Cas2 is a CRISPR-associated endoribonuclease, best known for partnering with Cas1 to capture foreign DNA as immune memory. The site considered here lay mainly on its beta strands, where valines and aromatic side chains formed a hydrophobic surface bordered by charged residues.

The target sequence was: MRYRGKRFNEYVVVYDISDNRERLKVDRILKNYGFRVQKSVFECKLNEFLKKKLIAELQALNVKTGFIKIYLLTDIVDAKTLGRPSPSIDDKDAFIV

The starting design, a 64-residue minibinder, was: QREFSPRTARRLAEFLTRDVARRAGVKEPNPKSPAYKRAARRAGRILGPDDPNARRAFEEILSQ

This is the structural model for those sequences.
Amino acid sequence: MRYRGKRFNEYVVVYDISDNRERLKVDRILKNYGFRVQKSVFECKLNEFLKKKLIAELQALNVKTGFIKIYLLTDIVDAKTLGRPSPSIDDKDAFIV
Amino acid sequence: QREFSPRTARRLAEFLTRDVARRAGVKEPNPKSPAYKRAARRAGRILGPDDPNARRAFEEILSQ
């Protein structure tokens, strides 16, 4: 997996956290990685290195009043145009933090 | 990019509903059970009622 960290994928980070202080800390971290698309939803473009770094930072918060989920988003690539295997193989990465 | 594609919205709706249900103690994704439908309604509030494809995806789950 030598250059896995150079391939960027789209992720959606969803959180449901009731404590305001905890939620603000999650928000501050996520702003460094992507854009808010809903009140508790961010879209982040991450390679493998940035994904690991984001997960580590979120885990370090030790959120106690809710959860954070990270979902891999992958567009379907038109196989007739590109002639390659489906990229949707990578679309199952979901993490609980 | 504020709107999810229809395929992405369906995937997020399914995955988040399953995850919310599991956290509530519902191990099996049974769309007809009241507990699973409650999880789908909560997931819809989290993912955002303002995304039209997400709204439609959750409506599909709730109509089963």
């Amino acid at each position: 997996m030598r250059y896995r960290g150079k391939r960027f994928n789209e992720y959606v980070v969803v959180y449901d956290i009731s404590d305001n202080r905890e939620r603000l800390k999650v928000d501050r971290i996520l702003k460094n990685y992507g854009f808010r698309v809903q009140k508790s939803v961010f879209e982040c473009k991450l390679n493998e290195f940035l994904k690991k770094k984001l997960i580590a930072e979120l885990q370090a918060l030790n959120v106690k009043t809710g959860f954070i989920k990270i979902y891999l988003l992958t567009d379907i690539v038109d196989a007739k145009t590109l002639g390659r295997p489906s990229p949707s193989i990578d679309d199952k990465d979901a993490f609980i933090v | 990019q504020r709107e999810f594609s229809p395929r992405t919205a369906r995937r997020l709706a399914e995955f988040l509903t399953r995850d919310v249900a599991r956290r509530a103690g519902v191990k099996e994704p049974n769309p007809k059970s009241p507990a699973y439908k409650r999880a789908a309604r909560r997931a819809g509030r989290i993912l955002g009622p303002d995304d039209p494809n997400a709204r439609r995806a959750f409506e599909e789950i709730l109509s089963q």

All structures and binding outcomes here were predicted by computer, and none was measured in an experiment.

In the starting model, the binder's first helix made most of the contacts. Its L12 rested on the target's V12 and Y71, its F15 on Y71, its L16 on V14 and its R23 on F67, while its D19 formed a salt bridge with K69 and a hydrogen bond to Y71. From the second helix, R42 and I46 met the target's D16. A script chose the binder mutations, applying each pair to the running best.

Step 1 tried R2Q/F4S in the binder's N-terminal loop. R2 had grazed the target's V37 and Q38, and F4 the target's V12 and V41. The variant was a poorer predicted binder and could not be placed reliably on Cas2. Losing a charge, an aromatic ring or both may have loosened even this lightly attached loop.

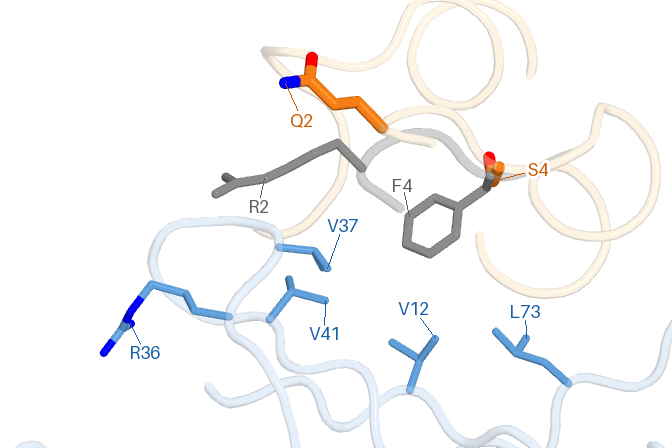
R2Q/F4S is shown with old side chains in gray, new ones in orange, and the target's V12, R36, V37, V41 and L73 in blue. Dashes in these pictures mark polar contacts in a single prediction; the text follows the consensus of the predictions, so the two can differ.

Step 2 made R2K/F4H, replacing the same two residues beside the target's valines. Predicted affinity fell, again without a dependable pose. Lysine kept the charge and histidine kept a ring, so those features alone were apparently insufficient. Histidine's greater polarity may have suited the valines poorly.

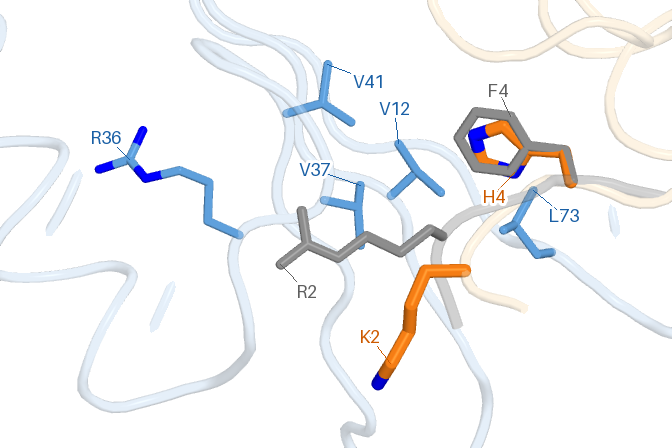
R2K/F4H appears beside the target's V12, V37 and V41.

Step 3 moved to the second helix with R42N/L47H. R42 had formed a salt bridge with the target's D16, while L47 lightly touched the target's V14, Q38 and V41. Predicted binding was about unchanged, and the starting design stayed. The binder sat differently, however, with N42 against the target's I76 and H47 skimming the target's Y71, L72 and L73. The new arrangement may have offset the lost bridge.

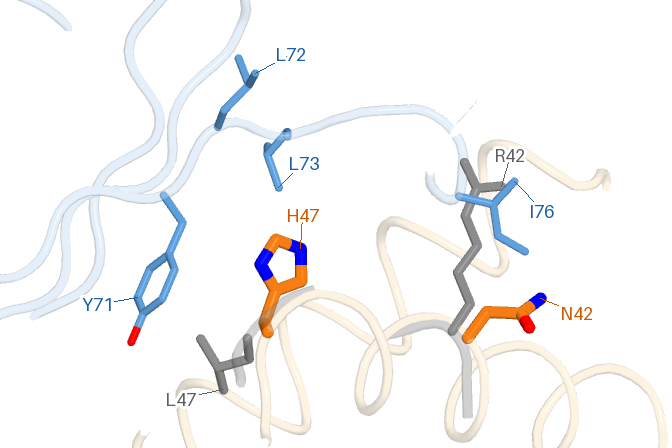
R42N/L47H is drawn with the target's Y71, L72, L73 and I76.

In step 4, I46L/L47G replaced the isoleucine resting against the target's D16 and the leucine near the target's V14 and V41. The pair underperformed in silico, leaving no trustworthy contacts to inspect. Glycine could have destabilized the helix, or leucine's different branching could have fitted less well at position 46.

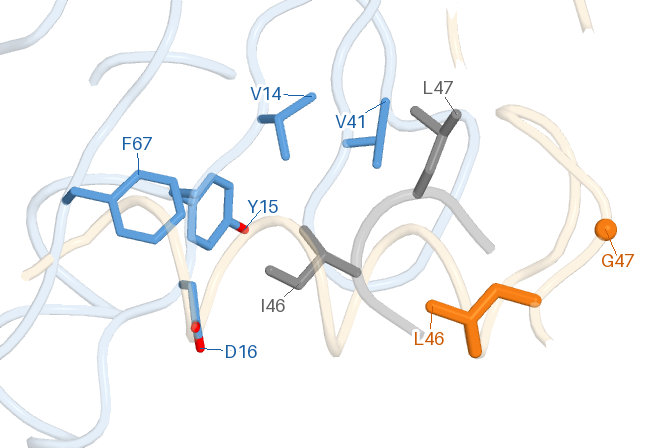
I46L/L47G is shown near the target's V14, D16, V41 and F67.

Step 5 combined I46N/D51Q, changing that same isoleucine and a loop aspartate that brushed the target's Q38. The predicted effect was negative, and the binder's placement became uncertain. Both replacements of I46 had now accompanied a decline, suggesting that its shape mattered, although neither was tested alone.

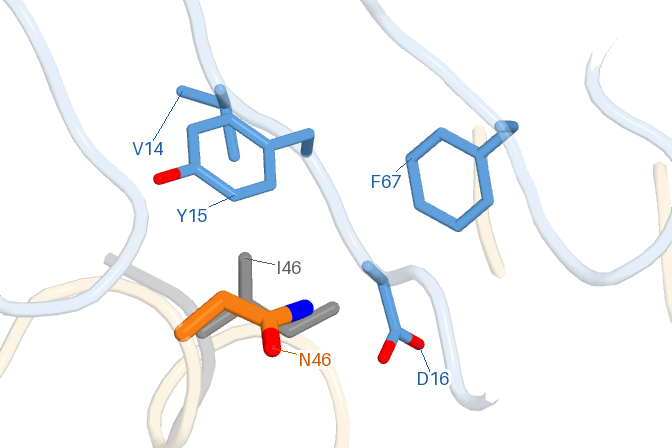
I46N appears with the target's V14, Y15, D16 and F67.

Step 6, L12Y/R42K, involved both helices. L12 had nestled against the target's V12 and Y71, and R42 had paired with the target's D16. These mutations were predicted to diminish binding, and no clear pose emerged. Tyrosine may have been too bulky for leucine's place, or lysine unable to reproduce arginine's salt bridge geometry.

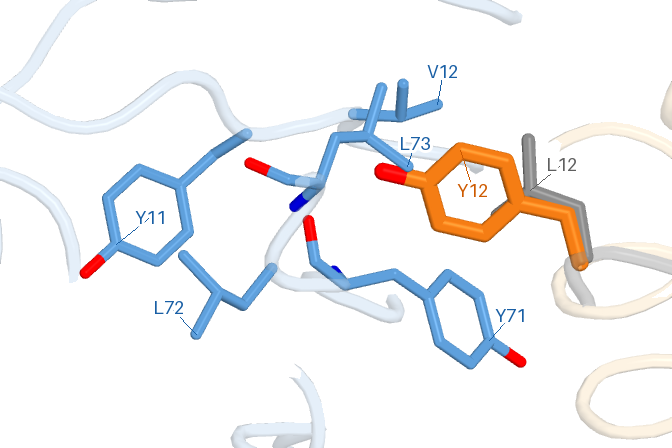
L12Y is drawn among the target's V12, Y71 and L73.

Step 7 introduced D19E/L47F. D19 had engaged the target's K69 and Y71, whereas L47 made only glancing contacts. Predicted affinity held roughly level, so the pair was not adopted. The pose changed, putting F47 on the target's Y71 and E19 near the target's E43, another negative charge. Favorable aromatic packing may have balanced the less favorable electrostatics.

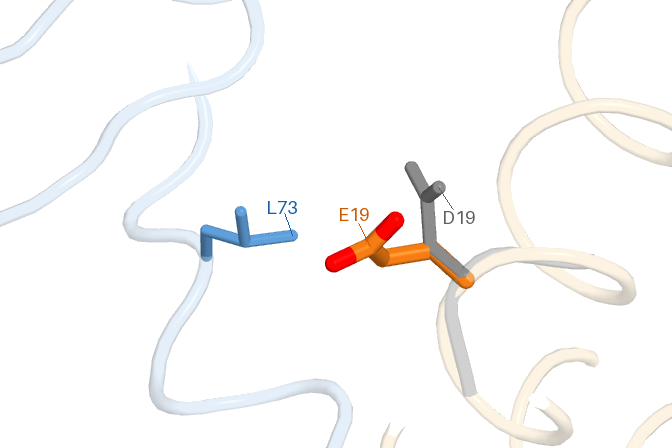
D19E is shown with the target's L73.

Step 8 tested T8R/L47Y. T8, in the first helix, had just reached the target's L73, and L47 lay near the target's V14, Q38 and V41. The result was a poorer predicted binder with no reliable placement. Either larger side chain might have been hard to accommodate, but there were no contacts to confirm this.

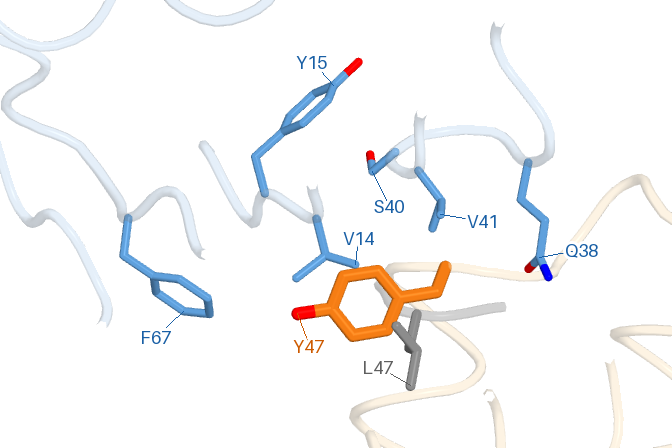
L47Y appears beside the target's V14, Q38, V41 and F67.

Step 9 made R2F/F15R. R2 had grazed the target's V37 and Q38, while F15 in the first helix lay on the target's Y71. Predicted affinity rose sharply, and this variant became the running best. F2 now settled against the target's V37 and E43, and R15 preserved the contact with Y71. Phenylalanine may have secured the loop, while arginine can lie along an aromatic ring and still offer a charged tip to its surroundings. This step could not separate their contributions.

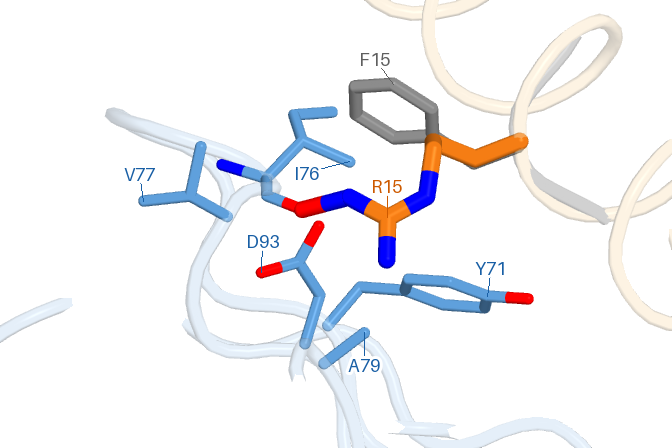
F15R is drawn with the target's Y71, I76 and D93.

On that new background, step 10 tried F4Y/L12K. Both original residues had pressed against the target's V12, and L12 also against the target's Y71. The predicted effect was strongly negative, and the binder no longer had a well-defined pose. Burying lysine's charge in a hydrophobic patch was a plausible cause, though the added hydroxyl at position 4 could also have hurt.

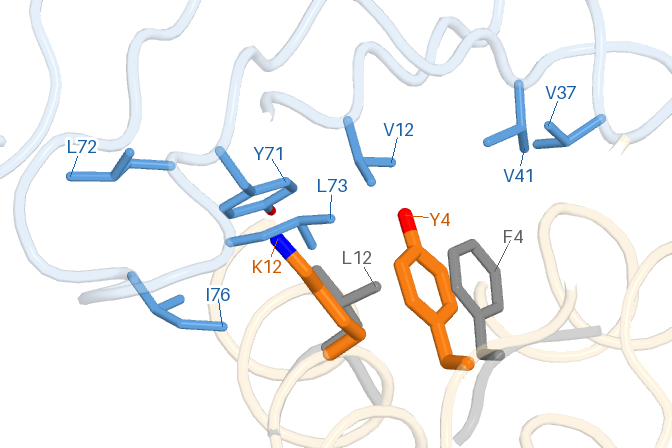
F4Y/L12K is shown among the target's V12, V41, Y71 and L73.

Step 11 changed two loop residues with V26L/D50S. V26 had no consistent target contact, and D50 only skimmed the target's Q38. Predicted binding hardly moved, and the running best was retained. L26 likewise found no regular partner and S50 still skimmed Q38, suggesting that neither position contributed much.

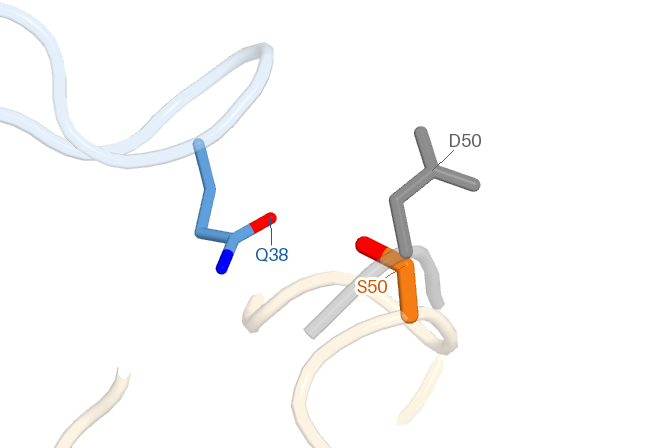
D50S appears next to the target's Q38.

Step 12 applied R15F/R22W to the first helix, where R15 lay on the target's Y71 and R22 lightly touched the target's D91. This was a far poorer predicted binder. F15 contacted the target's Y71 and D90, but W22 made no lasting contact. Since packing on Y71 survived, the likelier problem was the loss of positive charge, at one or both positions, beside the target's acidic loop.

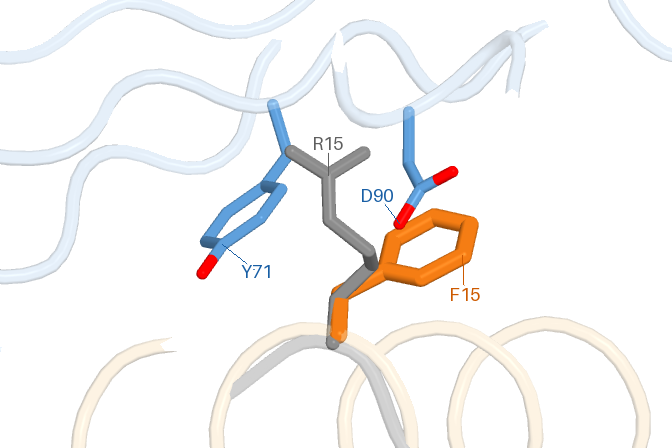
R15F is drawn with the target's Y71 and D90.

Step 13, S5P/R7I, altered two residues around the start of the first helix, neither in steady contact with Cas2. The variant outperformed the running best in silico and took its place. P5 remained off the interface, and I7 only brushed the target's I76, so the contacts explained little. Proline may have stiffened the approach to the helix, or isoleucine may have extended the hydrophobic face.

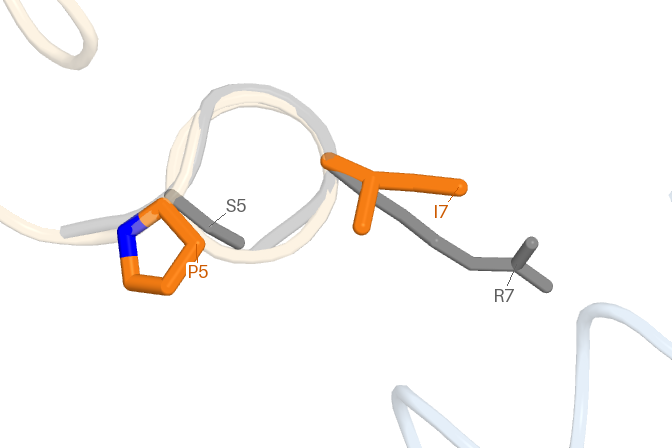
S5P/R7I is shown with no target residue close enough to be drawn.

Step 14 brought F2M/T8D. F2 had rested on the target's V37, with T8 at the fringe of the target's L73 and I76. Predicted affinity fell. M2 kept only a faint contact with V37, while D8 pressed against L73. Looser packing in the loop and a carboxylate against a hydrophobic side chain were both plausible costs.

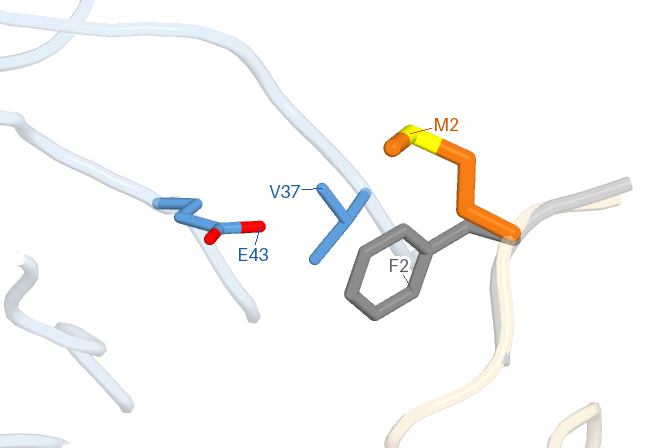
F2M appears beside the target's V37 and E43.

In step 15, F2L/R23K replaced the residues lying on the target's V37 and F67, respectively. The pair was predicted to diminish binding greatly. Yet L2 and K23 kept those same partners, leaving no obvious explanation for so large a drop. One possibility was that arginine's flat guanidinium group suited the F67 ring better than lysine's amine did.

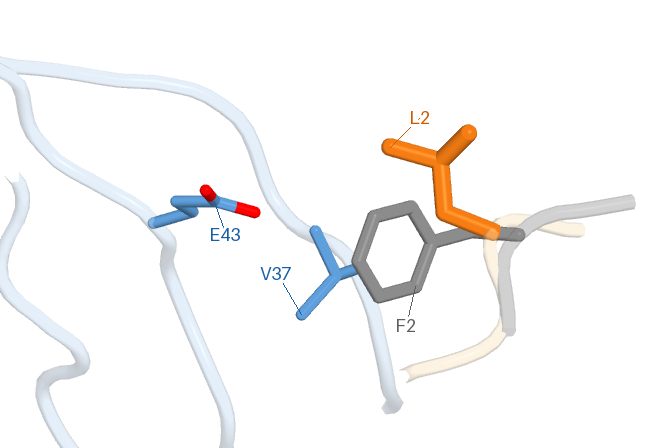
F2L is drawn with the target's V37 and E43.

Step 16 tested R23N/D51Y, changing the arginine on the target's F67 and the aspartate near the target's Q38. It underperformed by a wide margin in silico. N23 still met F67 and Y51 grazed the target's V37 and Q38, but the binder's L16 lost its packing against the target's Y71. Two large declines now shared the removal of R23, hinting that this arginine helped seat the helix, though each included a second mutation.

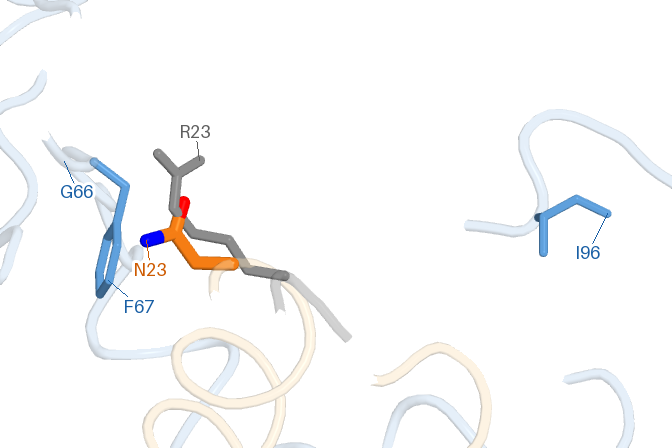
R23N is shown near the target's G66, F67 and I96.

Step 17 made L12N/R15K. Both original residues had leaned on the target's Y71, and L12 also on the target's L73. Predicted affinity fell steeply, with no credible pose remaining. Tyrosine, lysine and asparagine at position 12 had all coincided with uncertain placement, consistent with a need for a nonpolar side chain of leucine's size. Lysine at position 15 may have added to the loss.

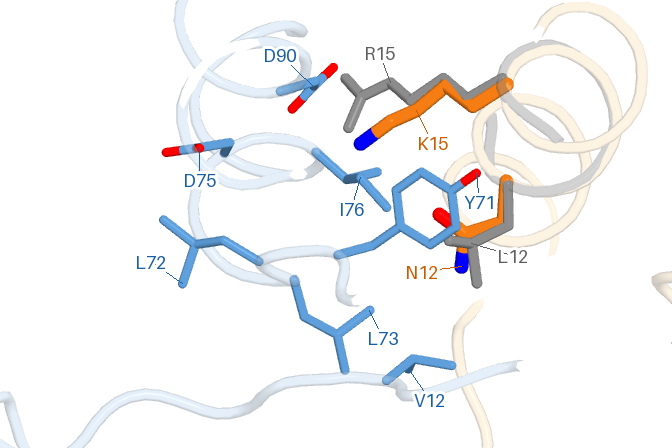
L12N/R15K appears among the target's V12, Y71, L73 and D90.

Step 18 paired F2Y/G48Q. F2 had sat on the target's V37, while G48 in the second helix just reached the target's Q38. The predicted effect was negative. Y2 stayed on V37 and Q48 brushed the target's Q38 and K39, so the contacts offered no clear cause. The extra hydroxyl may have been unfavorable, or the backbone at position 48 may have preferred glycine.

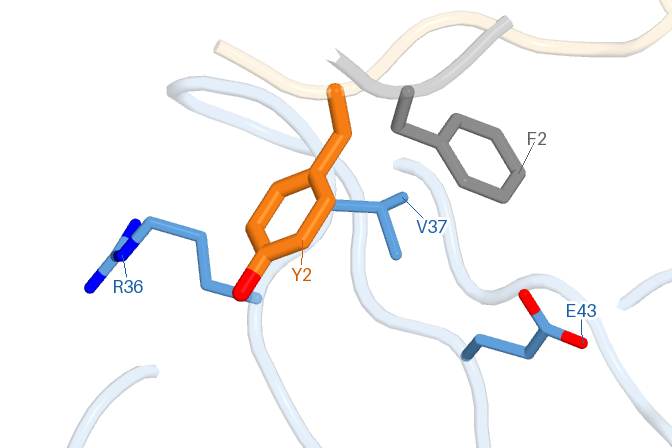
F2Y is drawn beside the target's R36, V37 and E43.

Step 19 tried F2R/A24D. F2 lay against the target's V37, and A24 in the first helix had no regular target contact. The variant was a better predicted binder and became the running best. R2 retained the packing on V37 and added a salt bridge with the target's E43, while D24 stayed off the interface. Arginine probably suited this mixed surface by supplying both a hydrocarbon stem and a positive tip, although an indirect effect of D24 could not be excluded.

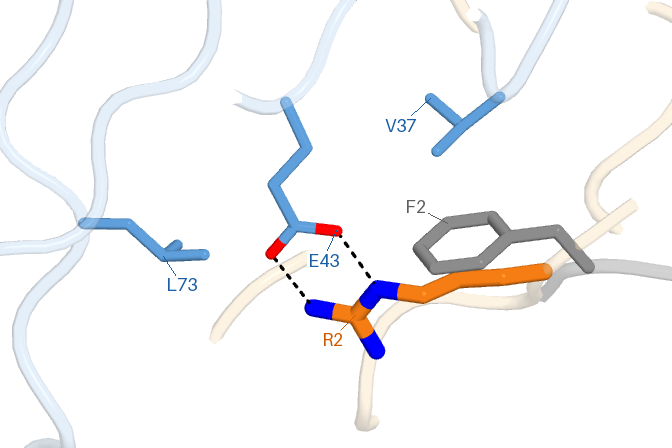
F2R is shown with the target's V37, E43 and L73.

That variant was the overall best, a far better predicted binder than the start, with a confidently modelled interface. Position 2 had returned to its original arginine, leaving S5P/R7I/F15R/A24D as the net change.

Its sequence was: QREFPPITARRLAERLTRDVARRDGVKEPNPKSPAYKRAARRAGRILGPDDPNARRAFEEILSQ

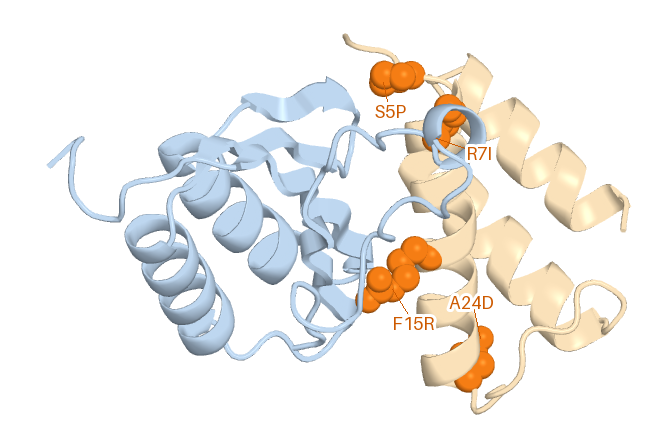
The final complex is shown with the target in pale blue, the binder in pale orange, and side chains that differ from the start as orange spheres.

Taken together, the predictions favored a binder that covered the target's strands with well-fitted hydrophobic side chains. In the final model, the binder's F4 lay on the target's V12 and V41, its L12 on Y71, its L16 on V14 and Y71, its V20 on F67, and its I46 on D16 and F67. Binder residues I7 and R11 extended this surface to the target's I76.

Around that center, the predictions favored complementary charges, especially arginine. The binder's R2 paired with the target's E43, its R18 and R22 with D91, and its R42 with D16, while its D19 engaged K69 and Y71. Arginine also appeared to suit the target's aromatic rings: the binder's R23 rested on F67, and its R15 lay on Y71 while hydrogen bonding to the backbone of D90.

Because mutations came in pairs, the cautions remained inferences. The predictions argued against polar or oversized replacements for the binder's L12, more polar residues at position 4, changes to I46, and giving up the arginines at positions 15 and 23. Even lysine, the usual conservative substitute for arginine, appeared only in variants with lower predicted affinity.